Client: The target is glycine cleavage system protein H from Methylophaga aminisulfidivorans: MVFSPELLSYTRSHLWLALDKDIARIGITEFMQDQLSQIDFLTLPLPGKHYEAGEPIITLESRKSAIEIRMPYSASVVSINEQLQERPQLINQDPFGDGWLCCLDSFSASLINHLIMSYEAYEAMLDG

The starting design is a 79-residue minibinder: MSPEMRGLYRAREQVGELMRDARELGDRKNLRALQRVHRFLSRVIAGQEPGLSKRMVLAKAQAYIARLQATFARQRAAQ

Predicted starting complex, target first:
């Protein structure tokens, strides 16, 4: 596990973000991977490509459902988790660690603060 | 000792203090969360997370500590 979940930032769309300087590593939360069940297939964004906020960048598919992960803020993709192309189940097995999805650039506090919440706020949202 | 390492030791100590507060308040959910953070900080201090920036871990831990301090202050005031 890269960070303890309590130290991550969260979106209402069930993404976690590990924020360091102007780079954000993102993945899906334990709640989201549980709702999807075993992921059998995904598509990942292109490293180096710019995407606008709200644009679909990742598709996750299980036997029961398919969802799109949308770009949380306008940015370029710095890197992807290459392991997921052959082992998508890492998302279920280790969503906060080896199941990370991609890294995004151009993060700034003023841009992102209205999009993210603390672990405690996210957990409260799930309970509500 | 570097300022970052001194800060990490202090942050872990503060998490331990918050664990005692959580026990007093009967807040089992936050107690379990604090225990996870305590173990994580111990791994970082021991050099077992070399890919993580100690400065960033410290900043995140300090923010978490502040949130829990505020939470427990509100809980005590409501009692």
């Amino acid at each position: 596990m890269v960070f303890s979940p309590e130290l991550l930032s969260y979106t209402r769309s069930h993404l976690w973000l590990a924020l360091d300087k102007d780079i954000a590593r993102i993945g899906i939360t334990e709640f989201m991977q549980d709702q999807l069940s075993q992921i059998d297939f995904l598509t990942l964004p292109l490293p180096g490509k710019h995407y606008e906020a709200g644009e679909p960048i990742i598709t996750l598919e299980s036997r029961k459902s398919a969802i799109e992960i949308r770009m949380p803020y306008s940015a370029s993709v710095v890197s992807i988790n290459e392991q997921l192309q052959e082992r998508p189940q890492l998302i279920n097995q280790d969503p906060f660690g080896d199941g990370w999805l991609c890294c995004l650039d151009s993060f700034s506090a003023s841009l992102i603060n209205h999009l993210i919440m603390s672990y405690e706020a996210y957990e409260a949202m799930l309970d509500g | 000792m570097s300022p970052e390492m001194r800060g990490l030791y202090r942050a872990r100590e503060q998490v331990g203090e918050l664990m005692r507060d959580a026990r007093e308040l009967g807040d089992r959910k936050n107690l379990r969360a604090l225990q996870r953070v305590h173990r994580f900080l111990s791994r970082v201090i021991a050099g077992q997370e070399p890919g993580l920036s100690k400065r960033m871990v410290l900043a995140k831990a300090q923010a978490y500590i502040a949130r829990l301090q505020a939470t427990f202050a509100r809980q005590r005031a409501a009692q």

Where do they meet?

Consultant: The binder's second and third helices cover the target's hydrophobic Phe3 and Leu7, with acidic Glu6, Glu120, Glu123 and Asp127 alongside. All structures and binding effects here are computed predictions, not experimental findings. Each trial alters the template, meaning the best binder so far.

Client: In the first trial, binder Lys60 rests against target Phe3 and Leu7. Does p.Lys60Met retain less affinity than the template?

Consultant: No, it is predicted to retain about the same, so the template stays. Methionine keeps both contacts and adds target Ala18, perhaps offset by contacts lost at binder Arg36 and Tyr64.

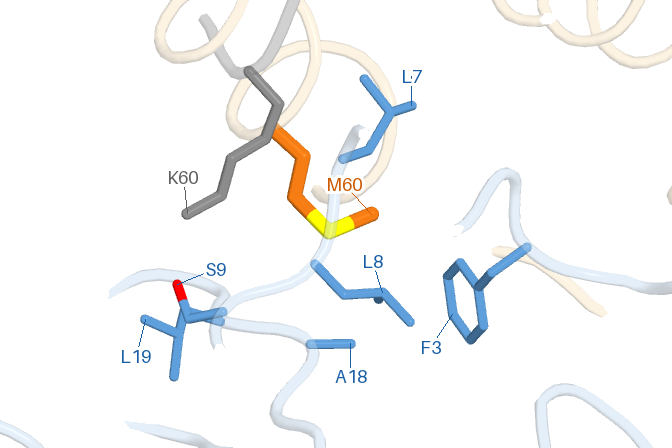
p.Lys60Met near target Phe3, Leu7 and Ala18, with the old side chain gray, the new orange and target residues blue. Dashes in these pictures mark polar contacts in a single prediction; a bond that most other predictions lack is treated as absent in the text.

Client: Binder Lys29 forms salt bridges with target Glu123 and Asp127. Evaluate the effect of p.Lys29Ile.

Consultant: Predicted affinity decreases. Isoleucine makes no lasting contact, probably because it lacks the charge and reach this acidic patch calls for.

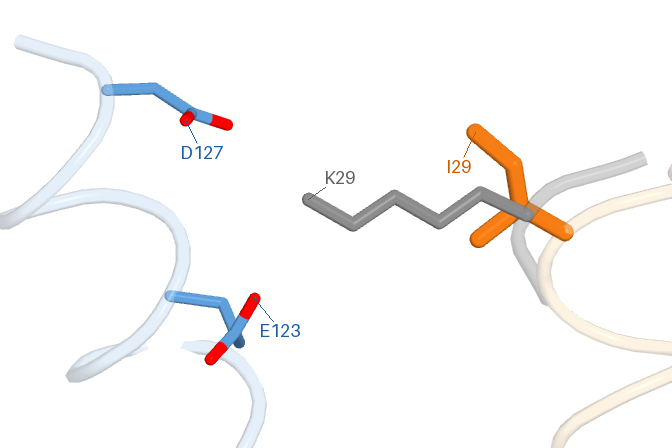
p.Lys29Ile with target Glu123 and Asp127.

Client: Binder Leu52, in a loop, touches target Phe3. Would p.Leu52Tyr make binding worse or better?

Consultant: Worse, in the model. Tyrosine still meets Phe3, but binder Lys29 loses target Asp127, and binder Arg36 its hydrogen bond to target Tyr119. The larger ring may shift the binder.

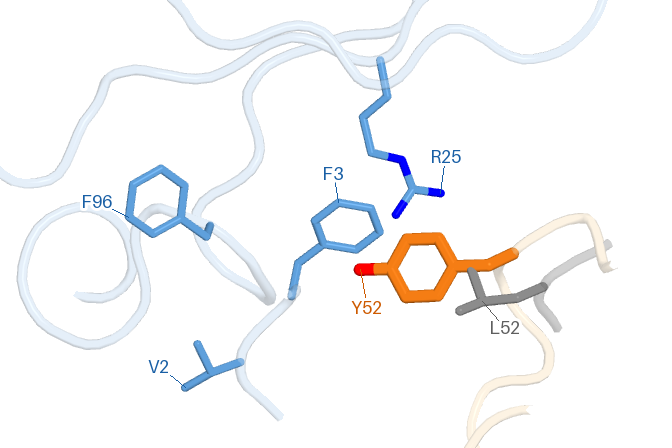
p.Leu52Tyr with target Phe3 and Arg25.

Client: Binder Phe40 contacts target Phe3, Ser4 and Leu7; binder Met56 contacts Asp20, and Lys60 contacts Phe3 and Leu7. With p.Phe40Ala, p.Met56Leu and p.Lys60Met together, is the complex more or less stable?

Consultant: Far less stable by prediction, with no reliable placement of the binder. Since p.Lys60Met alone is tolerated, suspicion falls on the other two, especially the lost aromatic ring.

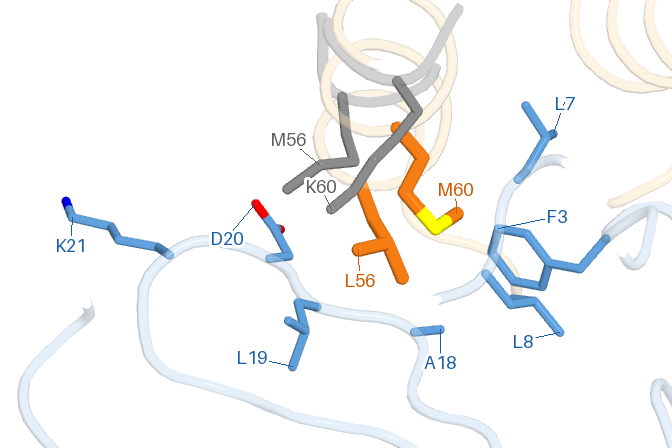
p.Met56Leu and p.Lys60Met with target Phe3, Leu7 and Asp20.

Client: Binder Arg67 hydrogen-bonds to target Glu6's backbone, touches Ser118 and pairs with Glu120. If I introduce p.Arg67His, does binding go down?

Consultant: Yes, predicted binding drops. Shorter and mostly uncharged, histidine only leans on Glu120. Contacts elsewhere come and go, but the missing salt bridge and hydrogen bond are the likely cost.

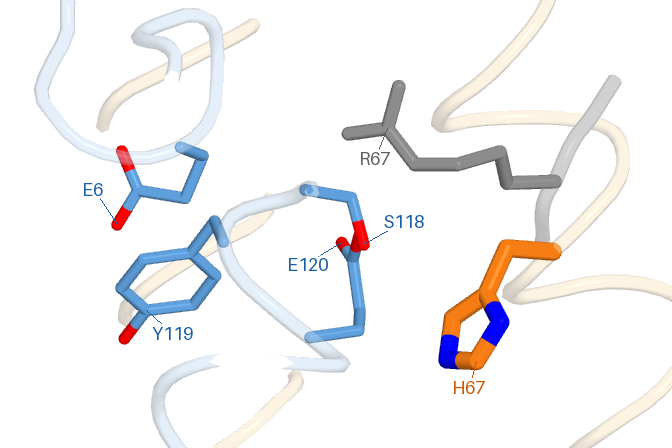
p.Arg67His with target Glu6, Ser118 and Glu120.

Client: Back to binder Leu52, against target Phe3. Describe the change in predicted affinity from p.Leu52Gln.

Consultant: It falls, and the binder's position becomes uncertain. A neutral polar amide may give up hydrophobic contact with nothing in return.

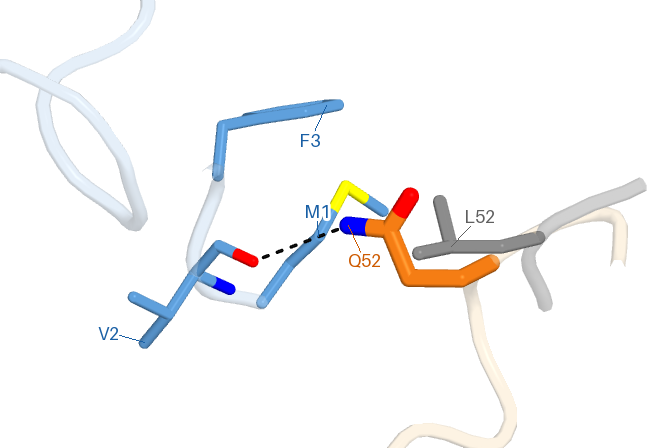
p.Leu52Gln with target Met1, Val2 and Phe3.

Client: Binder Arg55 only grazes target Asp20 and Lys21. Does p.Arg55Leu retain less affinity?

Consultant: No, computed affinity is about the same, and the template stands. Leucine has no consistent partner, suggesting this position contributes little.

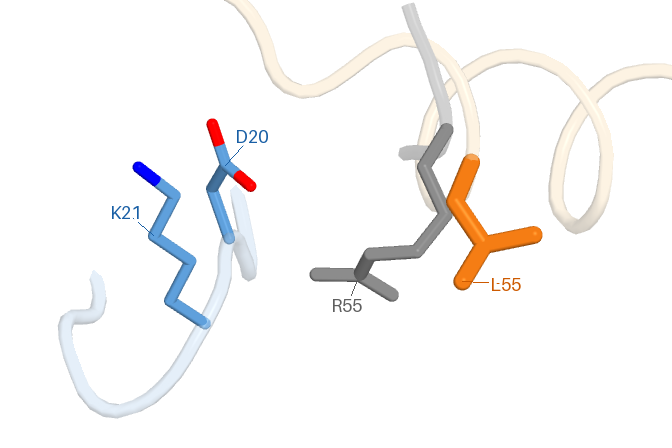
p.Arg55Leu with target Asp20 and Lys21.

Client: Binder Val44 has no regular contact with the target. Evaluate p.Val44Ile.

Consultant: There is no discernible effect on predicted affinity, so it is not kept. Isoleucine seems to fall short of the target too.

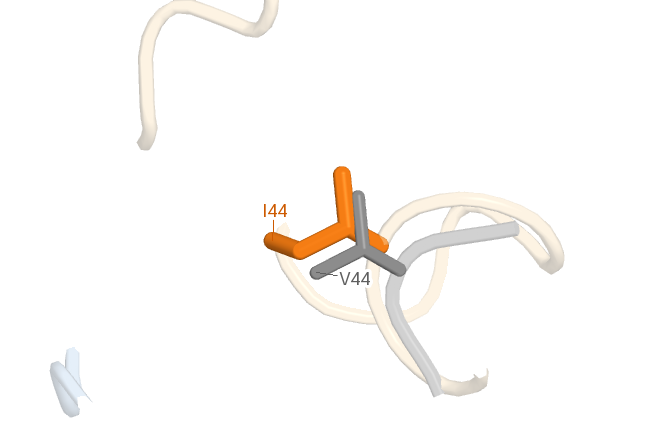
p.Val44Ile, with no target residue close enough to draw.

Client: Binder Ala61 just brushes target Leu7. Would p.Ala61Asn make binding worse or better?

Consultant: Much worse, the model predicts, and it finds no dependable arrangement. A larger, polar side chain may crowd Leu7 or disturb the binder's own helices.

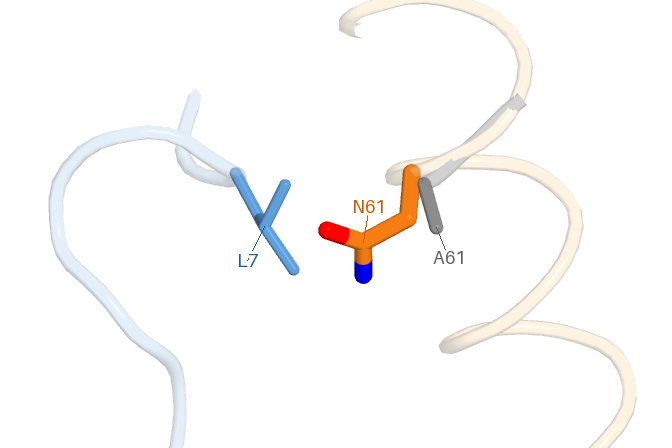
p.Ala61Asn, laid onto the template's pose, with target Leu7.

Client: Binder Arg36 lies against target Glu6, forms a salt bridge with it and hydrogen-bonds to Tyr119. With p.Arg36Trp, is the complex more or less stable?

Consultant: It is predicted to be far less stable, with no trustworthy binding position. Tryptophan cannot pair with Glu6's charge, and its bulk may fit poorly.

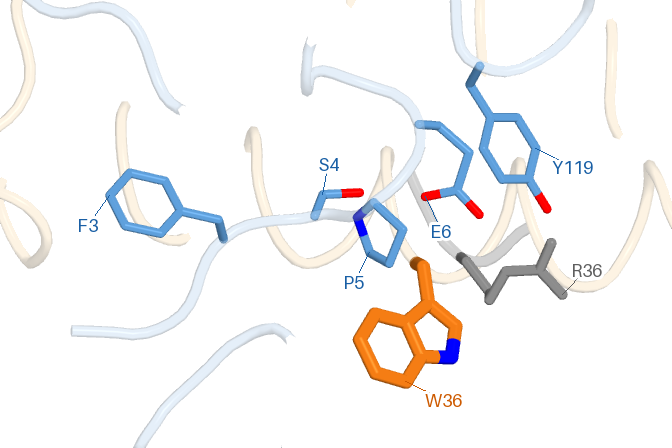
p.Arg36Trp with target Pro5, Glu6 and Tyr119.

Client: Binder Ala33 touches target Glu6. If I introduce p.Ala33Arg, does binding go down?

Consultant: No, predicted binding goes up, and this becomes the template. Arginine lies along target Glu6, Tyr119 and Glu120 and forms a salt bridge with Glu123. Its length and charge appear to suit this acidic surface.

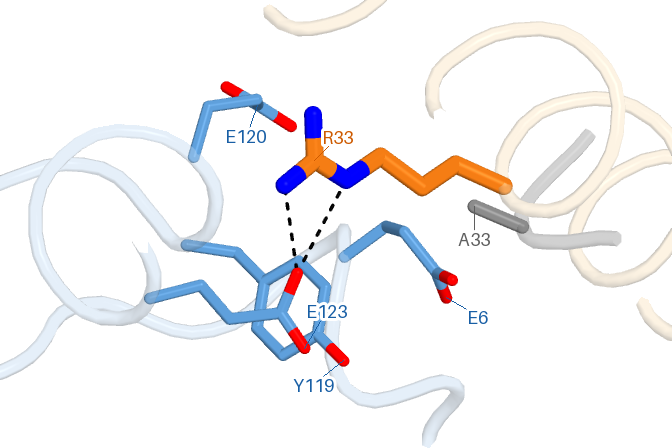
p.Ala33Arg with target Glu6, Tyr119, Glu120 and Glu123.

Client: Given those contacts of binder Arg33, describe the change in predicted affinity from p.Arg33Val.

Consultant: It falls sharply, leaving the pose in doubt. Valine cannot make the salt bridge, but neither can the original alanine, so its branched shape may also crowd the interface or strain the helix.

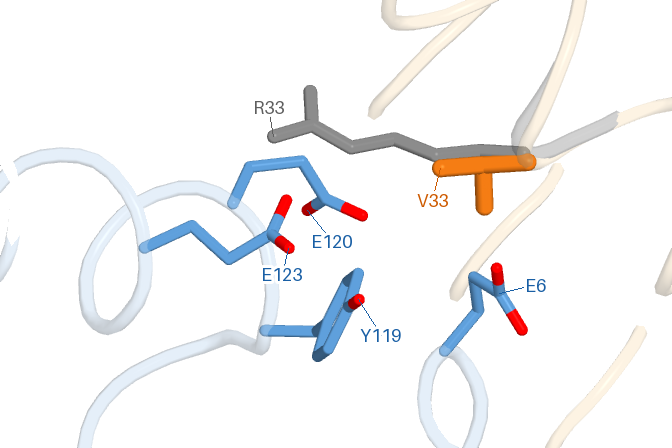
p.Arg33Val, laid onto the template's pose, with target Glu6, Tyr119, Glu120 and Glu123.

Client: Binder Tyr64 covers target Glu6 and Leu7. Does p.Tyr64Arg retain less affinity?

Consultant: Yes, far less by prediction, and no convincing pose emerges. Despite the nearby acids, this spot probably needs a ring against Leu7 more than another charge.

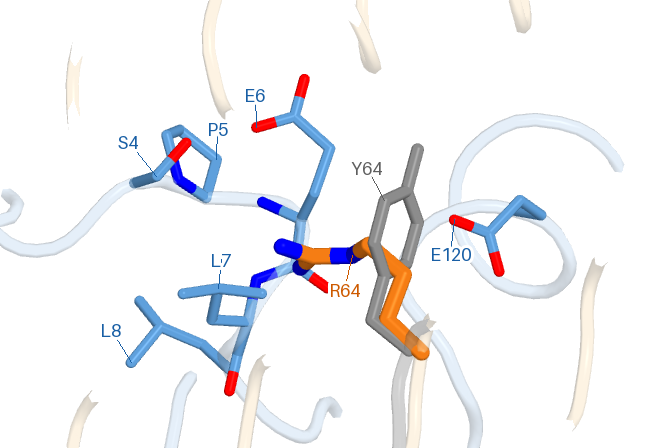
p.Tyr64Arg, laid onto the template's pose, with target Glu6, Leu7 and Glu120.

Client: Binder Lys60 now touches target Phe3 and hydrogen-bonds to Leu19's backbone, while binder Val44 and Gln69 have no steady partners. Evaluate p.Val44Ile, p.Lys60Met and p.Gln69Arg together.

Consultant: Predicted affinity increases, and all three enter the template. Met60 trades the hydrogen bond for packing on both Phe3 and Leu7, while Ile44 and Arg69 stay clear of the target. The first two replacements make little difference singly in the starting design, and the third is untested alone, so none can take the credit.

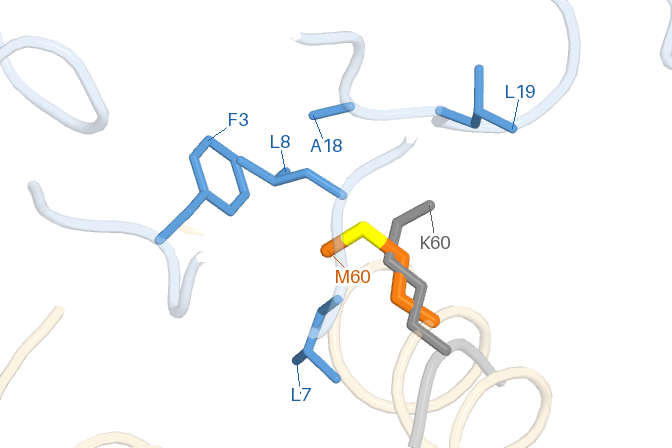
p.Lys60Met with target Phe3, Leu7 and Leu19.

Client: Binder Phe40 contacts target Phe3, Ser4 and Leu7, binder Met56 contacts Phe3 and Asp20, and binder Ala63 has no steady contact. Would p.Phe40Ala, p.Met56Leu and p.Ala63Arg together be worse or better?

Consultant: Far worse for predicted binding. Ala40 merely grazes Ser4, Leu56 keeps methionine's partners, and Arg63 hydrogen-bonds to target Leu19's backbone. Binder Lys29 also loses target Asp127. Removing the ring is the likeliest cause, though it is never tested alone.

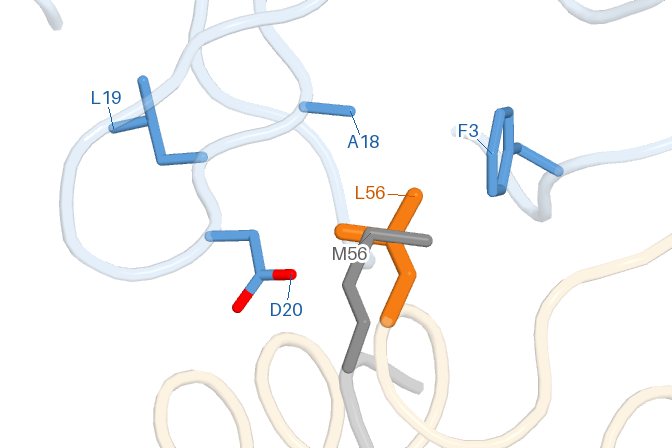
p.Met56Leu with target Phe3 and Asp20.

Client: Binder Leu52 now touches target Met1 and Phe3. With p.Leu52Glu, is the complex more or less stable?

Consultant: About equally stable in the model, so leucine stays. Glutamate keeps both contacts and adds a salt bridge to target Arg25, while binder Glu49 settles against Met1. That bridge, unavailable to glutamine, may compensate for the added polarity.

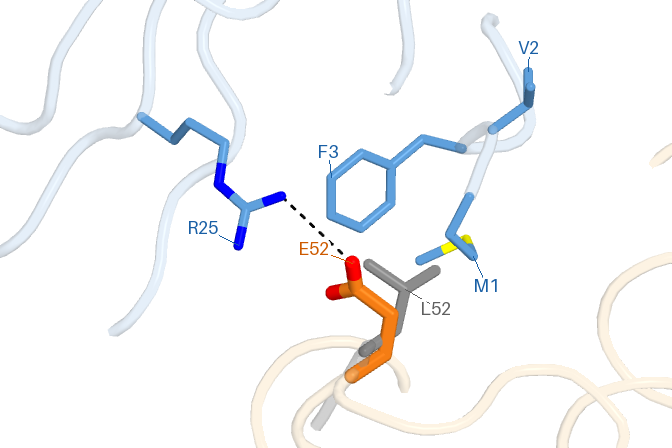
p.Leu52Glu with target Met1, Phe3 and Arg25.

Client: Binder Arg36 engages target Glu6 and Tyr119, binder Val37 touches Glu6 and Leu7, and Leu52 touches Met1 and Phe3. If I introduce p.Arg36Lys, p.Val37Thr and p.Leu52Val, does binding go down?

Consultant: Yes, predicted binding drops steeply, with no credible placement. Lysine offers fewer hydrogen bonds, threonine brings polarity near Leu7, and valine has less reach. Any of these could be responsible.

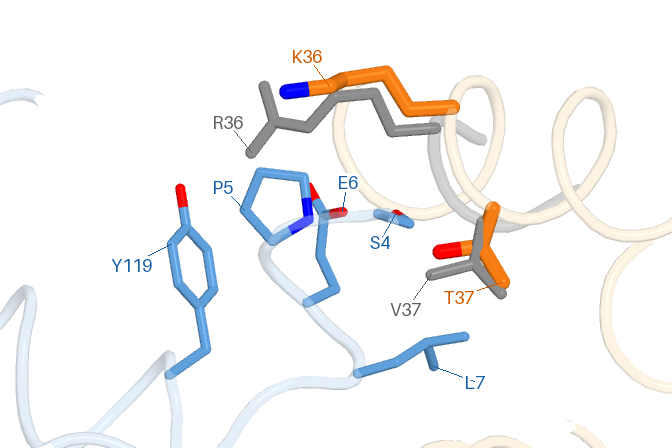
p.Arg36Lys and p.Val37Thr with target Glu6, Leu7 and Tyr119.

Client: Binder Glu49, in the loop, lightly touches target Met1 and Val2. Describe the change in predicted affinity from p.Glu49Asp.

Consultant: It rises, and the replacement is kept. Aspartate itself only skims Met1, but binder Phe40, Ile44 and Gln48 now pack against that residue. Binder Arg55 is no longer close to the like-charged target Lys21, and binder Met56 loses Phe3. The benefit seems indirect, perhaps from the loop resettling.

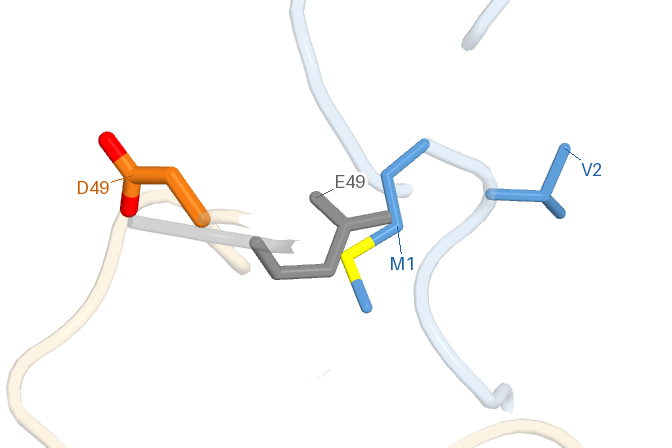
p.Glu49Asp with target Met1 and Val2.

Client: Which design comes out best overall?

Consultant: That last one, carrying p.Ala33Arg, p.Val44Ile, p.Glu49Asp, p.Lys60Met and p.Gln69Arg. It is predicted to bind far better than the start, with a confidently modelled interface.

Its sequence is: MSPEMRGLYRAREQVGELMRDARELGDRKNLRRLQRVHRFLSRIIAGQDPGLSKRMVLAMAQAYIARLRATFARQRAAQ

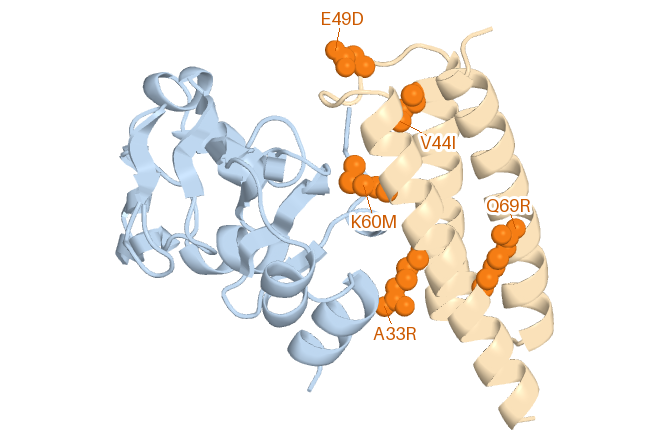
The final complex, with the target pale blue, the binder pale orange and side chains that differ from the start as orange spheres.

Client: So what does this target want from a binder?

Consultant: The predictions favor a hydrophobic cover for target Met1, Phe3 and Leu7. The binder supplies it through aromatic Phe40 and Tyr64, supported by Val37, Ile44, Leu52 and Met60, with a small alanine at position 61. Lysine also serves at 60, and glutamate at 52.

Beside that patch, they favor long, positive side chains: binder Lys29 for target Asp127, Arg33 for Glu123, Arg36 for Glu6 and Arg67 for Glu120. In the loop, they prefer aspartate to glutamate at binder position 49.

They argue against uncharged substitutes for those basic residues, arginine at binder position 64, asparagine at 61, and tyrosine or glutamine at 52. Shrinking Phe40 also looks risky, though that evidence comes only from combined replacements.